The surface this antibody Fv covers on its target, a BrnT family toxin from Pseudomonadota, is a patch of aromatic and aliphatic side chains with glutamates around its edge. No design here has been made or tested, and all structures and binding effects are predictions.

Target sequence: MDYIKKKEFEWDEDKNSKCKKLRGFQFKDITNAFLDPHRCITPDTRHDYGEERFELLAKHDEILFVVIYTFREEAIRIISARKANEREKKRYKNHAHYG

Starting Fv: VH: EVQLVESGGGLVQPGGSLRLSCAASGFDFSIYTMHWVRQAPGKGLEWVAYINLYSGSIYYADSVKGRFTISADTSKNTAYLQMNSLRAEDTAVYYCARERFYSLPVGLAYWGQGTLVTVSS VL: DIQMTQSPSSLSASVGDRVTITCRASQSISYNLAWYQQKPGKAPKLLIYSARTLRSGVPSRFSGSRSGTDFTLTISSLQPEDFATYYCQQTRSPPLTFGQGTKVEIK

A model of the two together, with the target as the first chain:
Amino acid sequence: MDYIKKKEFEWDEDKNSKCKKLRGFQFKDITNAFLDPHRCITPDTRHDYGEERFELLAKHDEILFVVIYTFREEAIRIISARKANEREKKRYKNHAHYG
Amino acid sequence: EVQLVESGGGLVQPGGSLRLSCAASGFDFSIYTMHWVRQAPGKGLEWVAYINLYSGSIYYADSVKGRFTISADTSKNTAYLQMNSLRAEDTAVYYCARERFYSLPVGLAYWGQGTLVTVSS
Amino acid sequence: DIQMTQSPSSLSASVGDRVTITCRASQSISYNLAWYQQKPGKAPKLLIYSARTLRSGVPSRFSGSRSGTDFTLTISSLQPEDFATYYCQQTRSPPLTFGQGTKVEIK
Repeated sequence: MDYIKKKEFEWDEDKNSKCKKLRGFQFKDITNAFLDPHRCITPDTRHDYGEERFELLAKHDEILFVVIYTFREEAIRIISARKANEREKKRYKNHAHYG
Repeated sequence: EVQLVESGGGLVQPGGSLRLSCAASGFDFSIYTMHWVRQAPGKGLEWVAYINLYSGSIYYADSVKGRFTISADTSKNTAYLQMNSLRAEDTAVYYCARERFYSLPVGLAYWGQGTLVTVSS
Repeated sequence: DIQMTQSPSSLSASVGDRVTITCRASQSISYNLAWYQQKPGKAPKLLIYSARTLRSGVPSRFSGSRSGTDFTLTISSLQPEDFATYYCQQTRSPPLTFGQGTKVEIK
């Protein structure tokens, strides 16, 4: 059910609109990447965000995405999303090969 | 108001069979991963199996592979555990449980009350 | 298969005590660790998921932490309702193994 699927996710609409404008997709378009059985999840430690953040490296419709997210009490919050670069594509391929 | 209700437990002889049911309500059953977890009397929790109703993925613990079959009927909002070739060590309370999120496997947020299976001569 | 070694197997404590329970994973599981509370005759209750995230409605005296493959559940000031058995579970990959449990008893 699309409404239950959407209720598991939340995001800042300004960031979603910027993603649509700059990258050509919305956060709602890539929530299915979280269902990729070969997904890679690592902590995002680039900054002290005051909360724990994670990096998802995962496919949706044969496109590899990098999604920064965190957990809330009732939802998975998408912070940002972009398409993966060549180094990240290699990392995904190597992880799925071993895993 | 997520609810899970197990049924079908009872006394069975070694080598026998039993089918457990987990009736689910209060959520879209067809997209979640459902689990069976068991607990022998006085012992800890042991994960048994799951079925991901969205992808169709199924996995079993080694201790039950080949003897137990997990399944579901989405028209009845019910998951099943068919237990064959039962052994004394299968004696336990059997719980069905649901993941917190359908999209990420982070933990079992909803549990039934459990149903007791006793395998004894 | 990923083994979860939980310690101690039991402990005695008084109301108001700080209680610490640990789990060690046999290999890296990142943050894929859940903590459960179980009272006699009841189903387990999810307290913490993703190593450190409290489930809605869980009191703030509960906290989780991670150092490499070592995970800790802490109760900062034990309350009468906290006497129970606690389990960790790795959620990285099947089989989704539990620790053997820690029984917290009244002193």

Numbering is sequential along each chain, and residues without a heavy-chain or light-chain label are the target's. At the start, CDR-H3 lies across Phe34, Phe71 and Ile76 and reaches Glu8 and Glu74, while the light chain covers Pro43, Glu52 and Phe54.

The first mutant, light-chain Tyr31 to Phe with light-chain Ser93 to Met, is evaluated for binding, and the prediction is favorable. The CDR-L1 ring stays against Pro43, Glu52 and Phe54 but gives up its hydrogen bond to Glu52. Neither serine nor methionine makes a steady contact from CDR-L3, so the contacts do not explain the gain. This mutant becomes the current lead.

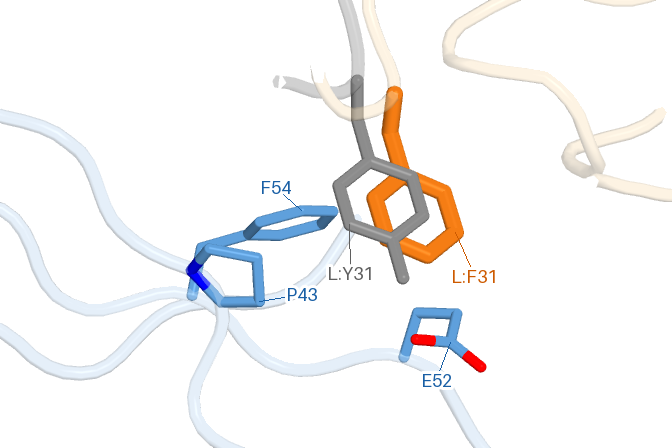
Light-chain Tyr31 to Phe beside Pro43, Glu52 and Phe54, with the old side chain gray, the new one orange and target residues blue. In every panel, a dashed line is a polar contact in that particular model; the discussion ignores those that don't recur across predictions.

With heavy-chain Phe101 changed to Leu and heavy-chain Val106 to Met, the modelled interaction is severely undermined. In the current lead, the phenylalanine sits among Glu8, Phe71, Glu74, Ala75 and Ile76, and the valine also touches Phe71. The mutant cannot be placed reliably on the target. Leucine may be too small to replace the ring, but either CDR-H3 substitution could be responsible.

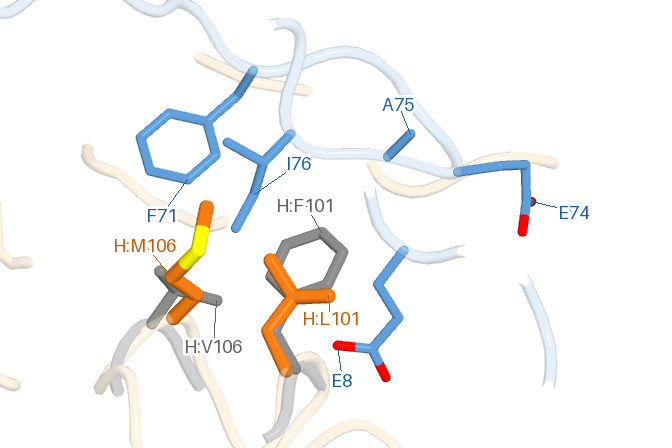
Heavy-chain Phe101 to Leu and Val106 to Met, laid onto the earlier pose near Phe71 and Ile76.

With heavy-chain Arg100 to Ser installed, the Fv is expected to be an inferior binder. The CDR-H3 arginine forms a salt bridge with Glu74 and hydrogen bonds to the backbone of Glu73 and Glu74. Serine only grazes Glu8, and probably lacks the reach and charge this acidic loop calls for.

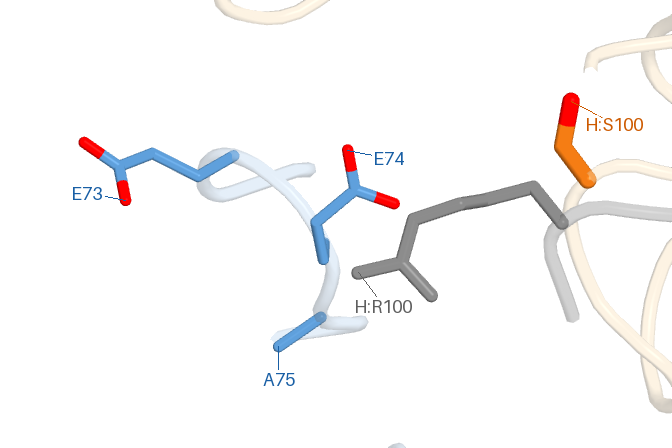
Heavy-chain Arg100 to Ser beside Glu73, Glu74 and Ala75.

By the model's reckoning, the mutant carrying heavy-chain Phe101 to Met and light-chain Tyr49 to Lys binds far more weakly than the current lead. The framework tyrosine rests on Phe71 and hydrogen bonds to the backbone of Arg72 and Glu73, so two rings around Phe71 are removed at once. No dependable pose emerges, perhaps because flexible side chains cover this surface poorly.

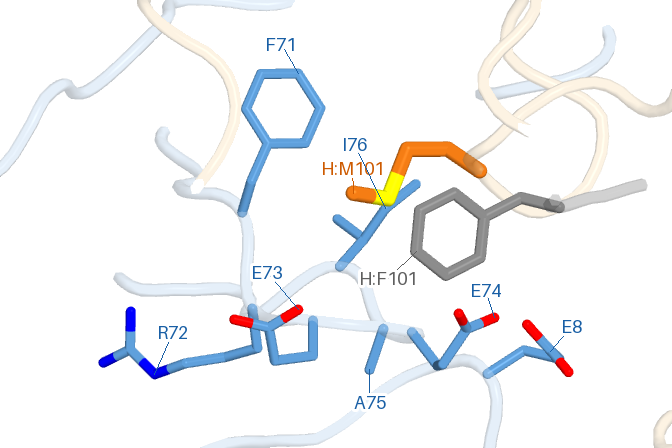
Heavy-chain Phe101 to Met, with Glu8 and the stretch from Phe71 to Ile76.

The heavy-chain Pro105 to Arg mutant is predicted to gain affinity. Proline only brushes Arg39, whereas arginine reaches from CDR-H3 to hydrogen bond with the backbone of Tyr98 and Gly99, at the target's C-terminal end. The pose shifts, bringing heavy-chain Tyr50 and Asn52 to Gly99 and heavy-chain Ile31 to Leu35. These contacts appear to outweigh the like charge of nearby Arg39 and the loss of the salt bridge to Glu74 and some contacts with Glu8. This is now the current lead.

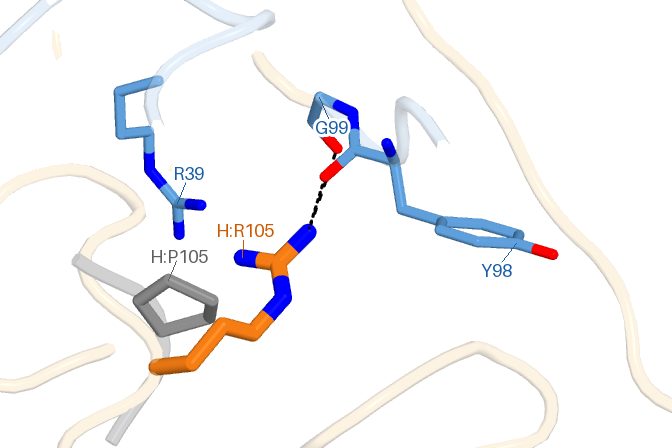
Heavy-chain Pro105 to Arg near Arg39, Tyr98 and Gly99, with the old binder laid onto the new pose.

Applied to the current lead, heavy-chain Tyr50 to His with light-chain Phe31 to Trp disfavors predicted binding. The shorter histidine in CDR-H2 loses the hydrogen bond to the Gly99 backbone, and heavy-chain Arg105 loses its own. Tryptophan keeps only Pro43 of a patch that also included Ile41, Thr42 and Phe54. The looser hold on Gly99 is a plausible cause, though the substitutions are not separated.

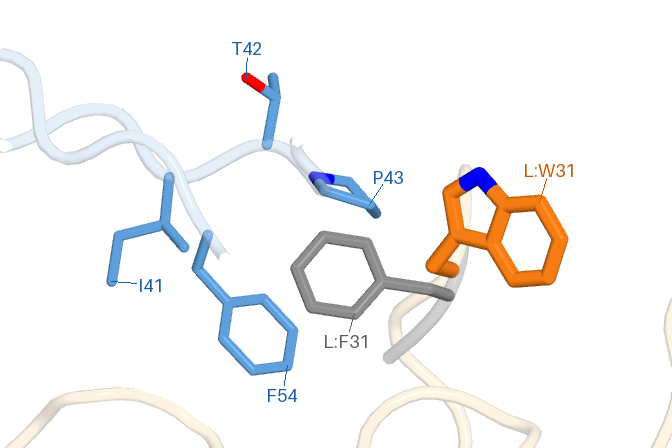
Light-chain Phe31 to Trp beside Ile41, Thr42, Pro43 and Phe54.

For heavy-chain Ser55 to Tyr, the computed call on binding is unfavorable. The CDR-H2 serine touches only Pro37, while tyrosine spreads over Leu35, Asp36 and Pro37 and adds backbone hydrogen bonds. However, heavy-chain Tyr59 leaves Tyr98, and heavy-chain Tyr102 leaves Phe34 and picks up Ile4. The large ring seems to win its contacts at the expense of more useful ones.

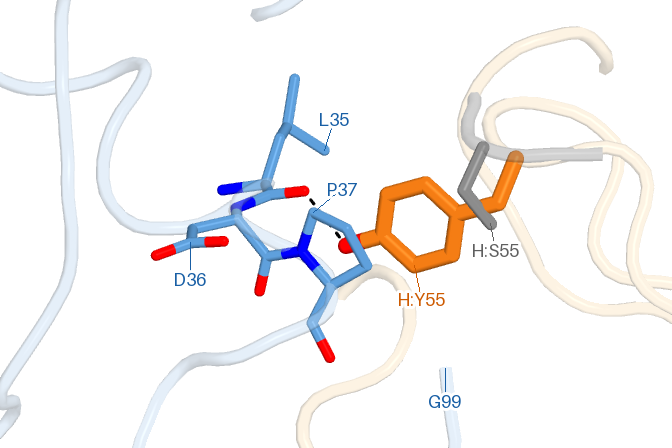
Heavy-chain Ser55 to Tyr with Leu35, Asp36, Pro37 and Gly99.

Changing heavy-chain Ser103 to Val weakens the predicted interaction. Valine keeps this CDR-H3 position's backbone hydrogen bond to Arg39 and adds nonpolar contact with Phe9, Phe34 and Leu35. The pose shifts, restoring the salt bridge to Glu74 but parting heavy-chain Ile31, Asn52 and Ser55 from Leu35, Gly99 and Pro37, respectively. The branched side chain may be too bulky for the current lead's seating.

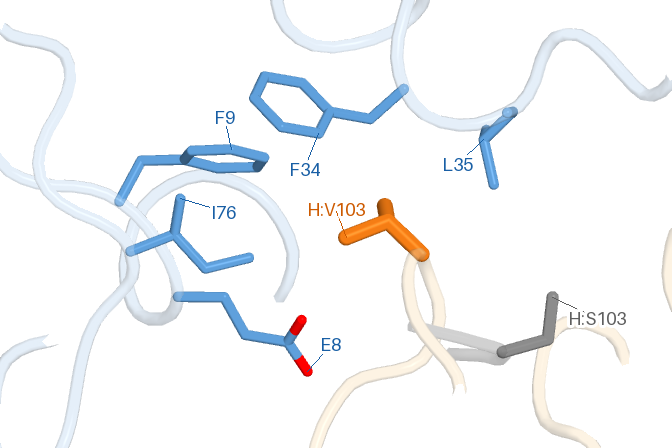
Heavy-chain Ser103 to Val near Phe9, Phe34 and Leu35, with the old binder laid onto the new pose.

With heavy-chain Asn52 to Ser and light-chain Arg52 to Asn in place, the Fv is modelled as an inferior binder. Serine loses the asparagine's contact with Gly99, and the neutral asparagine in CDR-L2 cannot keep the salt bridge to the target's Glu52. The pose also moves, regaining the Glu74 salt bridge but giving up contacts at Leu35 and Pro37. Any of these losses could contribute.

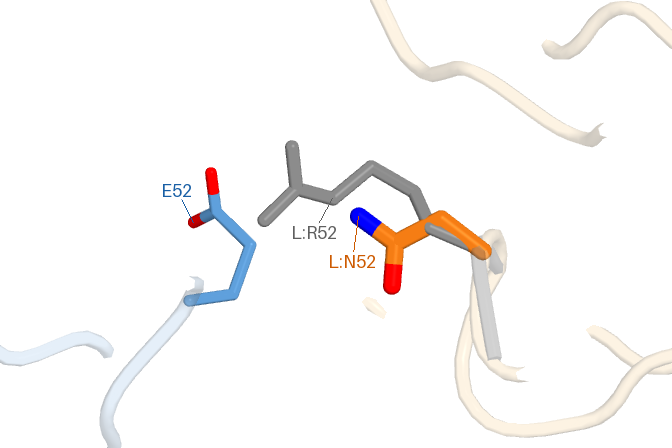
Light-chain Arg52 to Asn beside the target's Glu52, with the old binder laid onto the new pose.

Heavy-chain Phe101 to Trp with heavy-chain Leu104 to Gln gives, by the model's estimate, a far weaker binder than the current lead. The phenylalanine fits against Phe71, Ala75 and Ile76, and the leucine against Phe34 and Ile41. The mutant finds no trustworthy placement. A larger ring may crowd the first site, and a polar amide probably suits the second poorly.

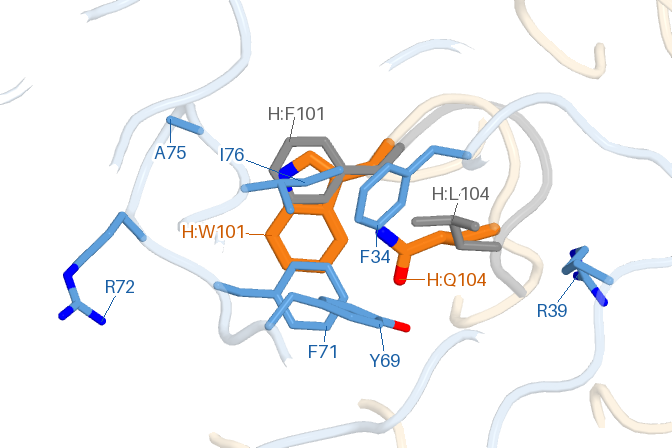
Heavy-chain Phe101 to Trp and Leu104 to Gln, laid onto the earlier pose near Phe34, Phe71 and Ile76.

The light-chain Phe31 to Tyr mutant is expected to keep about the affinity of the current lead. Tyrosine touches only Pro43, losing Ile41, Thr42 and Phe54, while light-chain Ser56 gains a hydrogen bond to Glu73. Tryptophan lost the same contacts, so their loss alone probably does not explain that earlier result. Phenylalanine is retained.

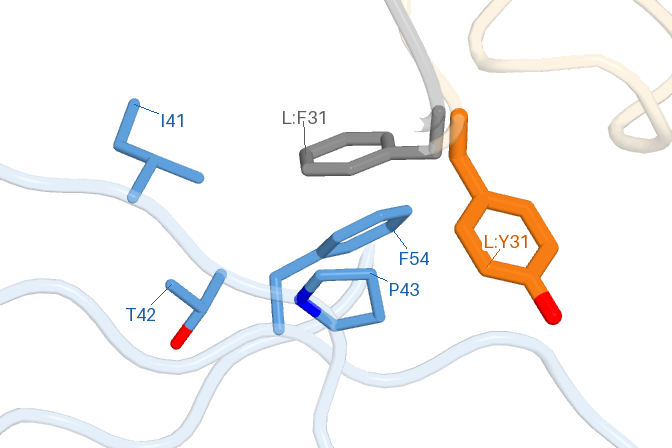
Light-chain Phe31 to Tyr beside Ile41, Thr42, Pro43 and Phe54.

Together, heavy-chain Tyr54 to Trp and heavy-chain Tyr102 to Ser strongly disfavor modelled binding. Tryptophan in CDR-H2 still rests on Leu35. In CDR-H3, serine hydrogen bonds to Glu8 but abandons the tyrosine's contacts with Phe9, Phe34, Leu35 and Ile76. Uncovering that hydrophobic cluster is the likelier cause.

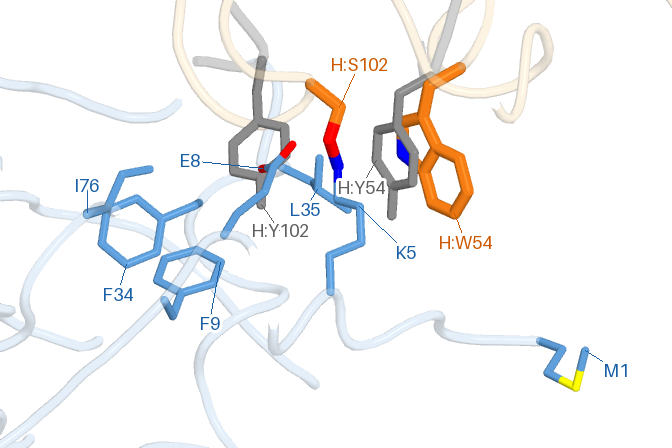
Heavy-chain Tyr102 to Ser and Tyr54 to Trp near Glu8, Phe9, Phe34, Leu35 and Ile76.

The predicted verdict on heavy-chain Arg105 to Ile with light-chain Met93 to Ser is very unfavorable. Isoleucine cannot supply the arginine's hydrogen bonds to the Tyr98 and Gly99 backbone, and serine drops the contact that methionine by now makes with Tyr98. The pose shifts, and heavy-chain Tyr50 and Asn52 also release Gly99. The returning Glu74 salt bridge apparently cannot make up for this.

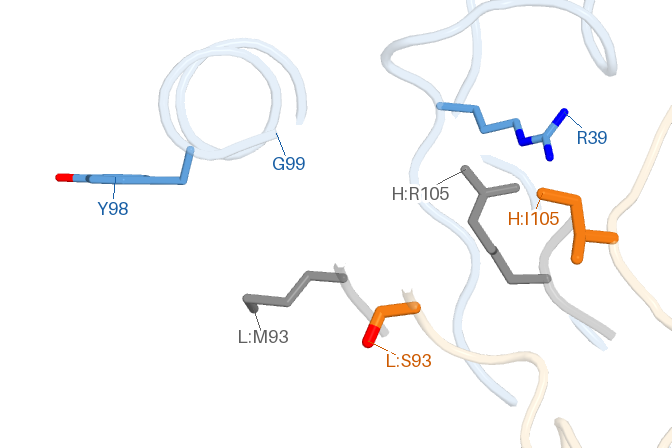
Heavy-chain Arg105 to Ile and light-chain Met93 to Ser, with Arg39, Tyr98 and Gly99.

With light-chain Ala51 changed to Tyr and light-chain Thr53 to Phe, the computed interaction is reinforced. Alanine has no steady contact, whereas tyrosine lies against Glu52 and hydrogen bonds to it. Threonine touches only Glu52, whereas phenylalanine also reaches Phe54 and Phe71. The wider aromatic coverage from CDR-L2 seems to outweigh heavy-chain Arg100's lost backbone bonds to Arg72 and Glu73. Both substitutions enter the current lead, and neither can be credited alone.

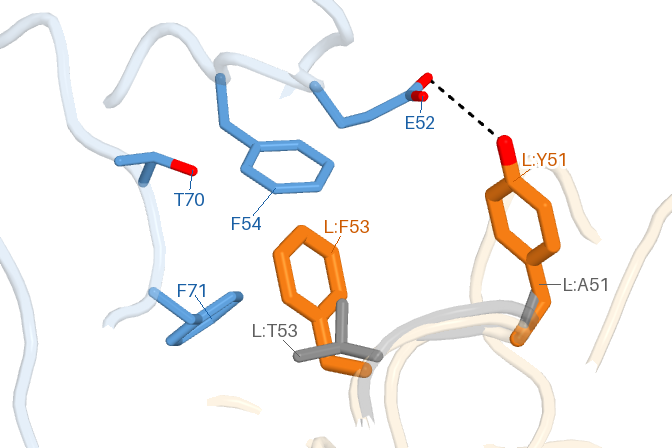
Light-chain Ala51 to Tyr and Thr53 to Phe near Glu52, Phe54 and Phe71, with the old binder laid onto the new pose.

With heavy-chain Tyr54 to Ser and heavy-chain Tyr102 to His installed, the Fv is predicted to be a much poorer binder. Serine hardly reaches Leu35. Histidine keeps the Glu8 hydrogen bond and the Leu35 contact but loses Phe9 and Phe34. As with serine at heavy-chain position 102, bonding to Glu8 does not seem to replace hydrophobic coverage, although both mutants also alter heavy-chain Tyr54.

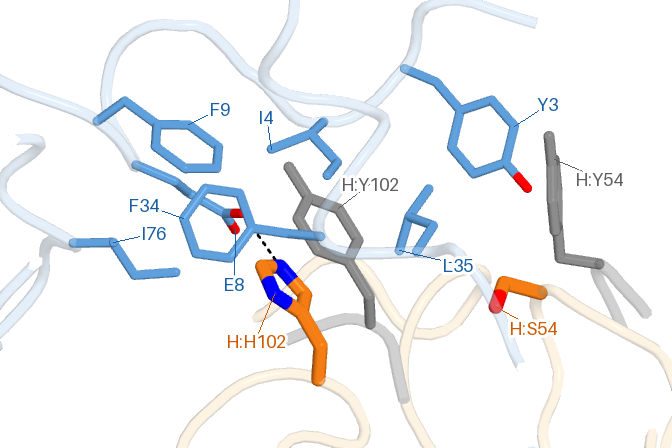
Heavy-chain Tyr102 to His and Tyr54 to Ser near Glu8, Phe9, Phe34 and Leu35.

The best design overall carries heavy-chain Pro105 to Arg and light-chain Tyr31 to Phe, Ala51 to Tyr, Thr53 to Phe and Ser93 to Met. It is predicted to bind far better than the starting Fv, with moderate confidence in the modelled interface.

Final Fv: VH: EVQLVESGGGLVQPGGSLRLSCAASGFDFSIYTMHWVRQAPGKGLEWVAYINLYSGSIYYADSVKGRFTISADTSKNTAYLQMNSLRAEDTAVYYCARERFYSLRVGLAYWGQGTLVTVSS VL: DIQMTQSPSSLSASVGDRVTITCRASQSISFNLAWYQQKPGKAPKLLIYSYRFLRSGVPSRFSGSRSGTDFTLTISSLQPEDFATYYCQQTRMPPLTFGQGTKVEIK

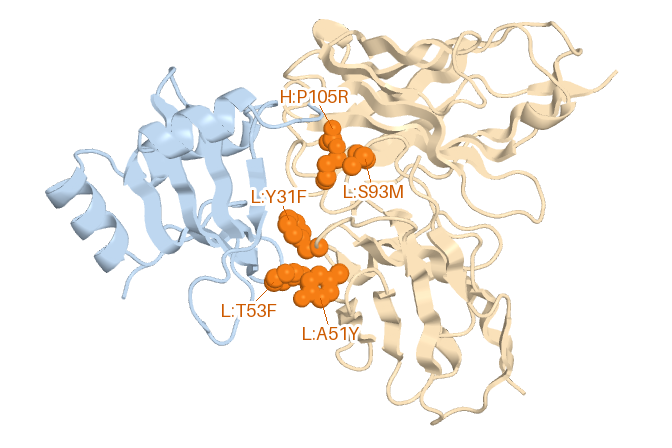
The final complex, with the target pale blue, the binder pale orange and side chains that differ from the start as orange spheres.

The predictions favor a hydrophobic CDR-H3 core, with heavy-chain Phe101 against Phe71 and Ile76, heavy-chain Tyr102 over Phe9, Phe34 and Leu35, and heavy-chain Leu104 on Phe34. They also favor aromatics at light-chain 49, 51 and 53, along Glu52, Phe54 and Phe71, and accept Phe or Tyr at light-chain 31. Most of this evidence comes from paired substitutions.

Around the core, the preference is for long hydrogen-bond donors: heavy-chain Arg100 at Glu74, heavy-chain Arg105 and Tyr50 at the Gly99 backbone, and probably light-chain Arg52 at Glu52. Heavy-chain positions 55 and 103 do better with serine than with the bulkier residues tried. The changes to avoid are those that replace the core rings, or that add local contacts while pulling the binder away from Leu35, Pro37, Tyr98 and Gly99.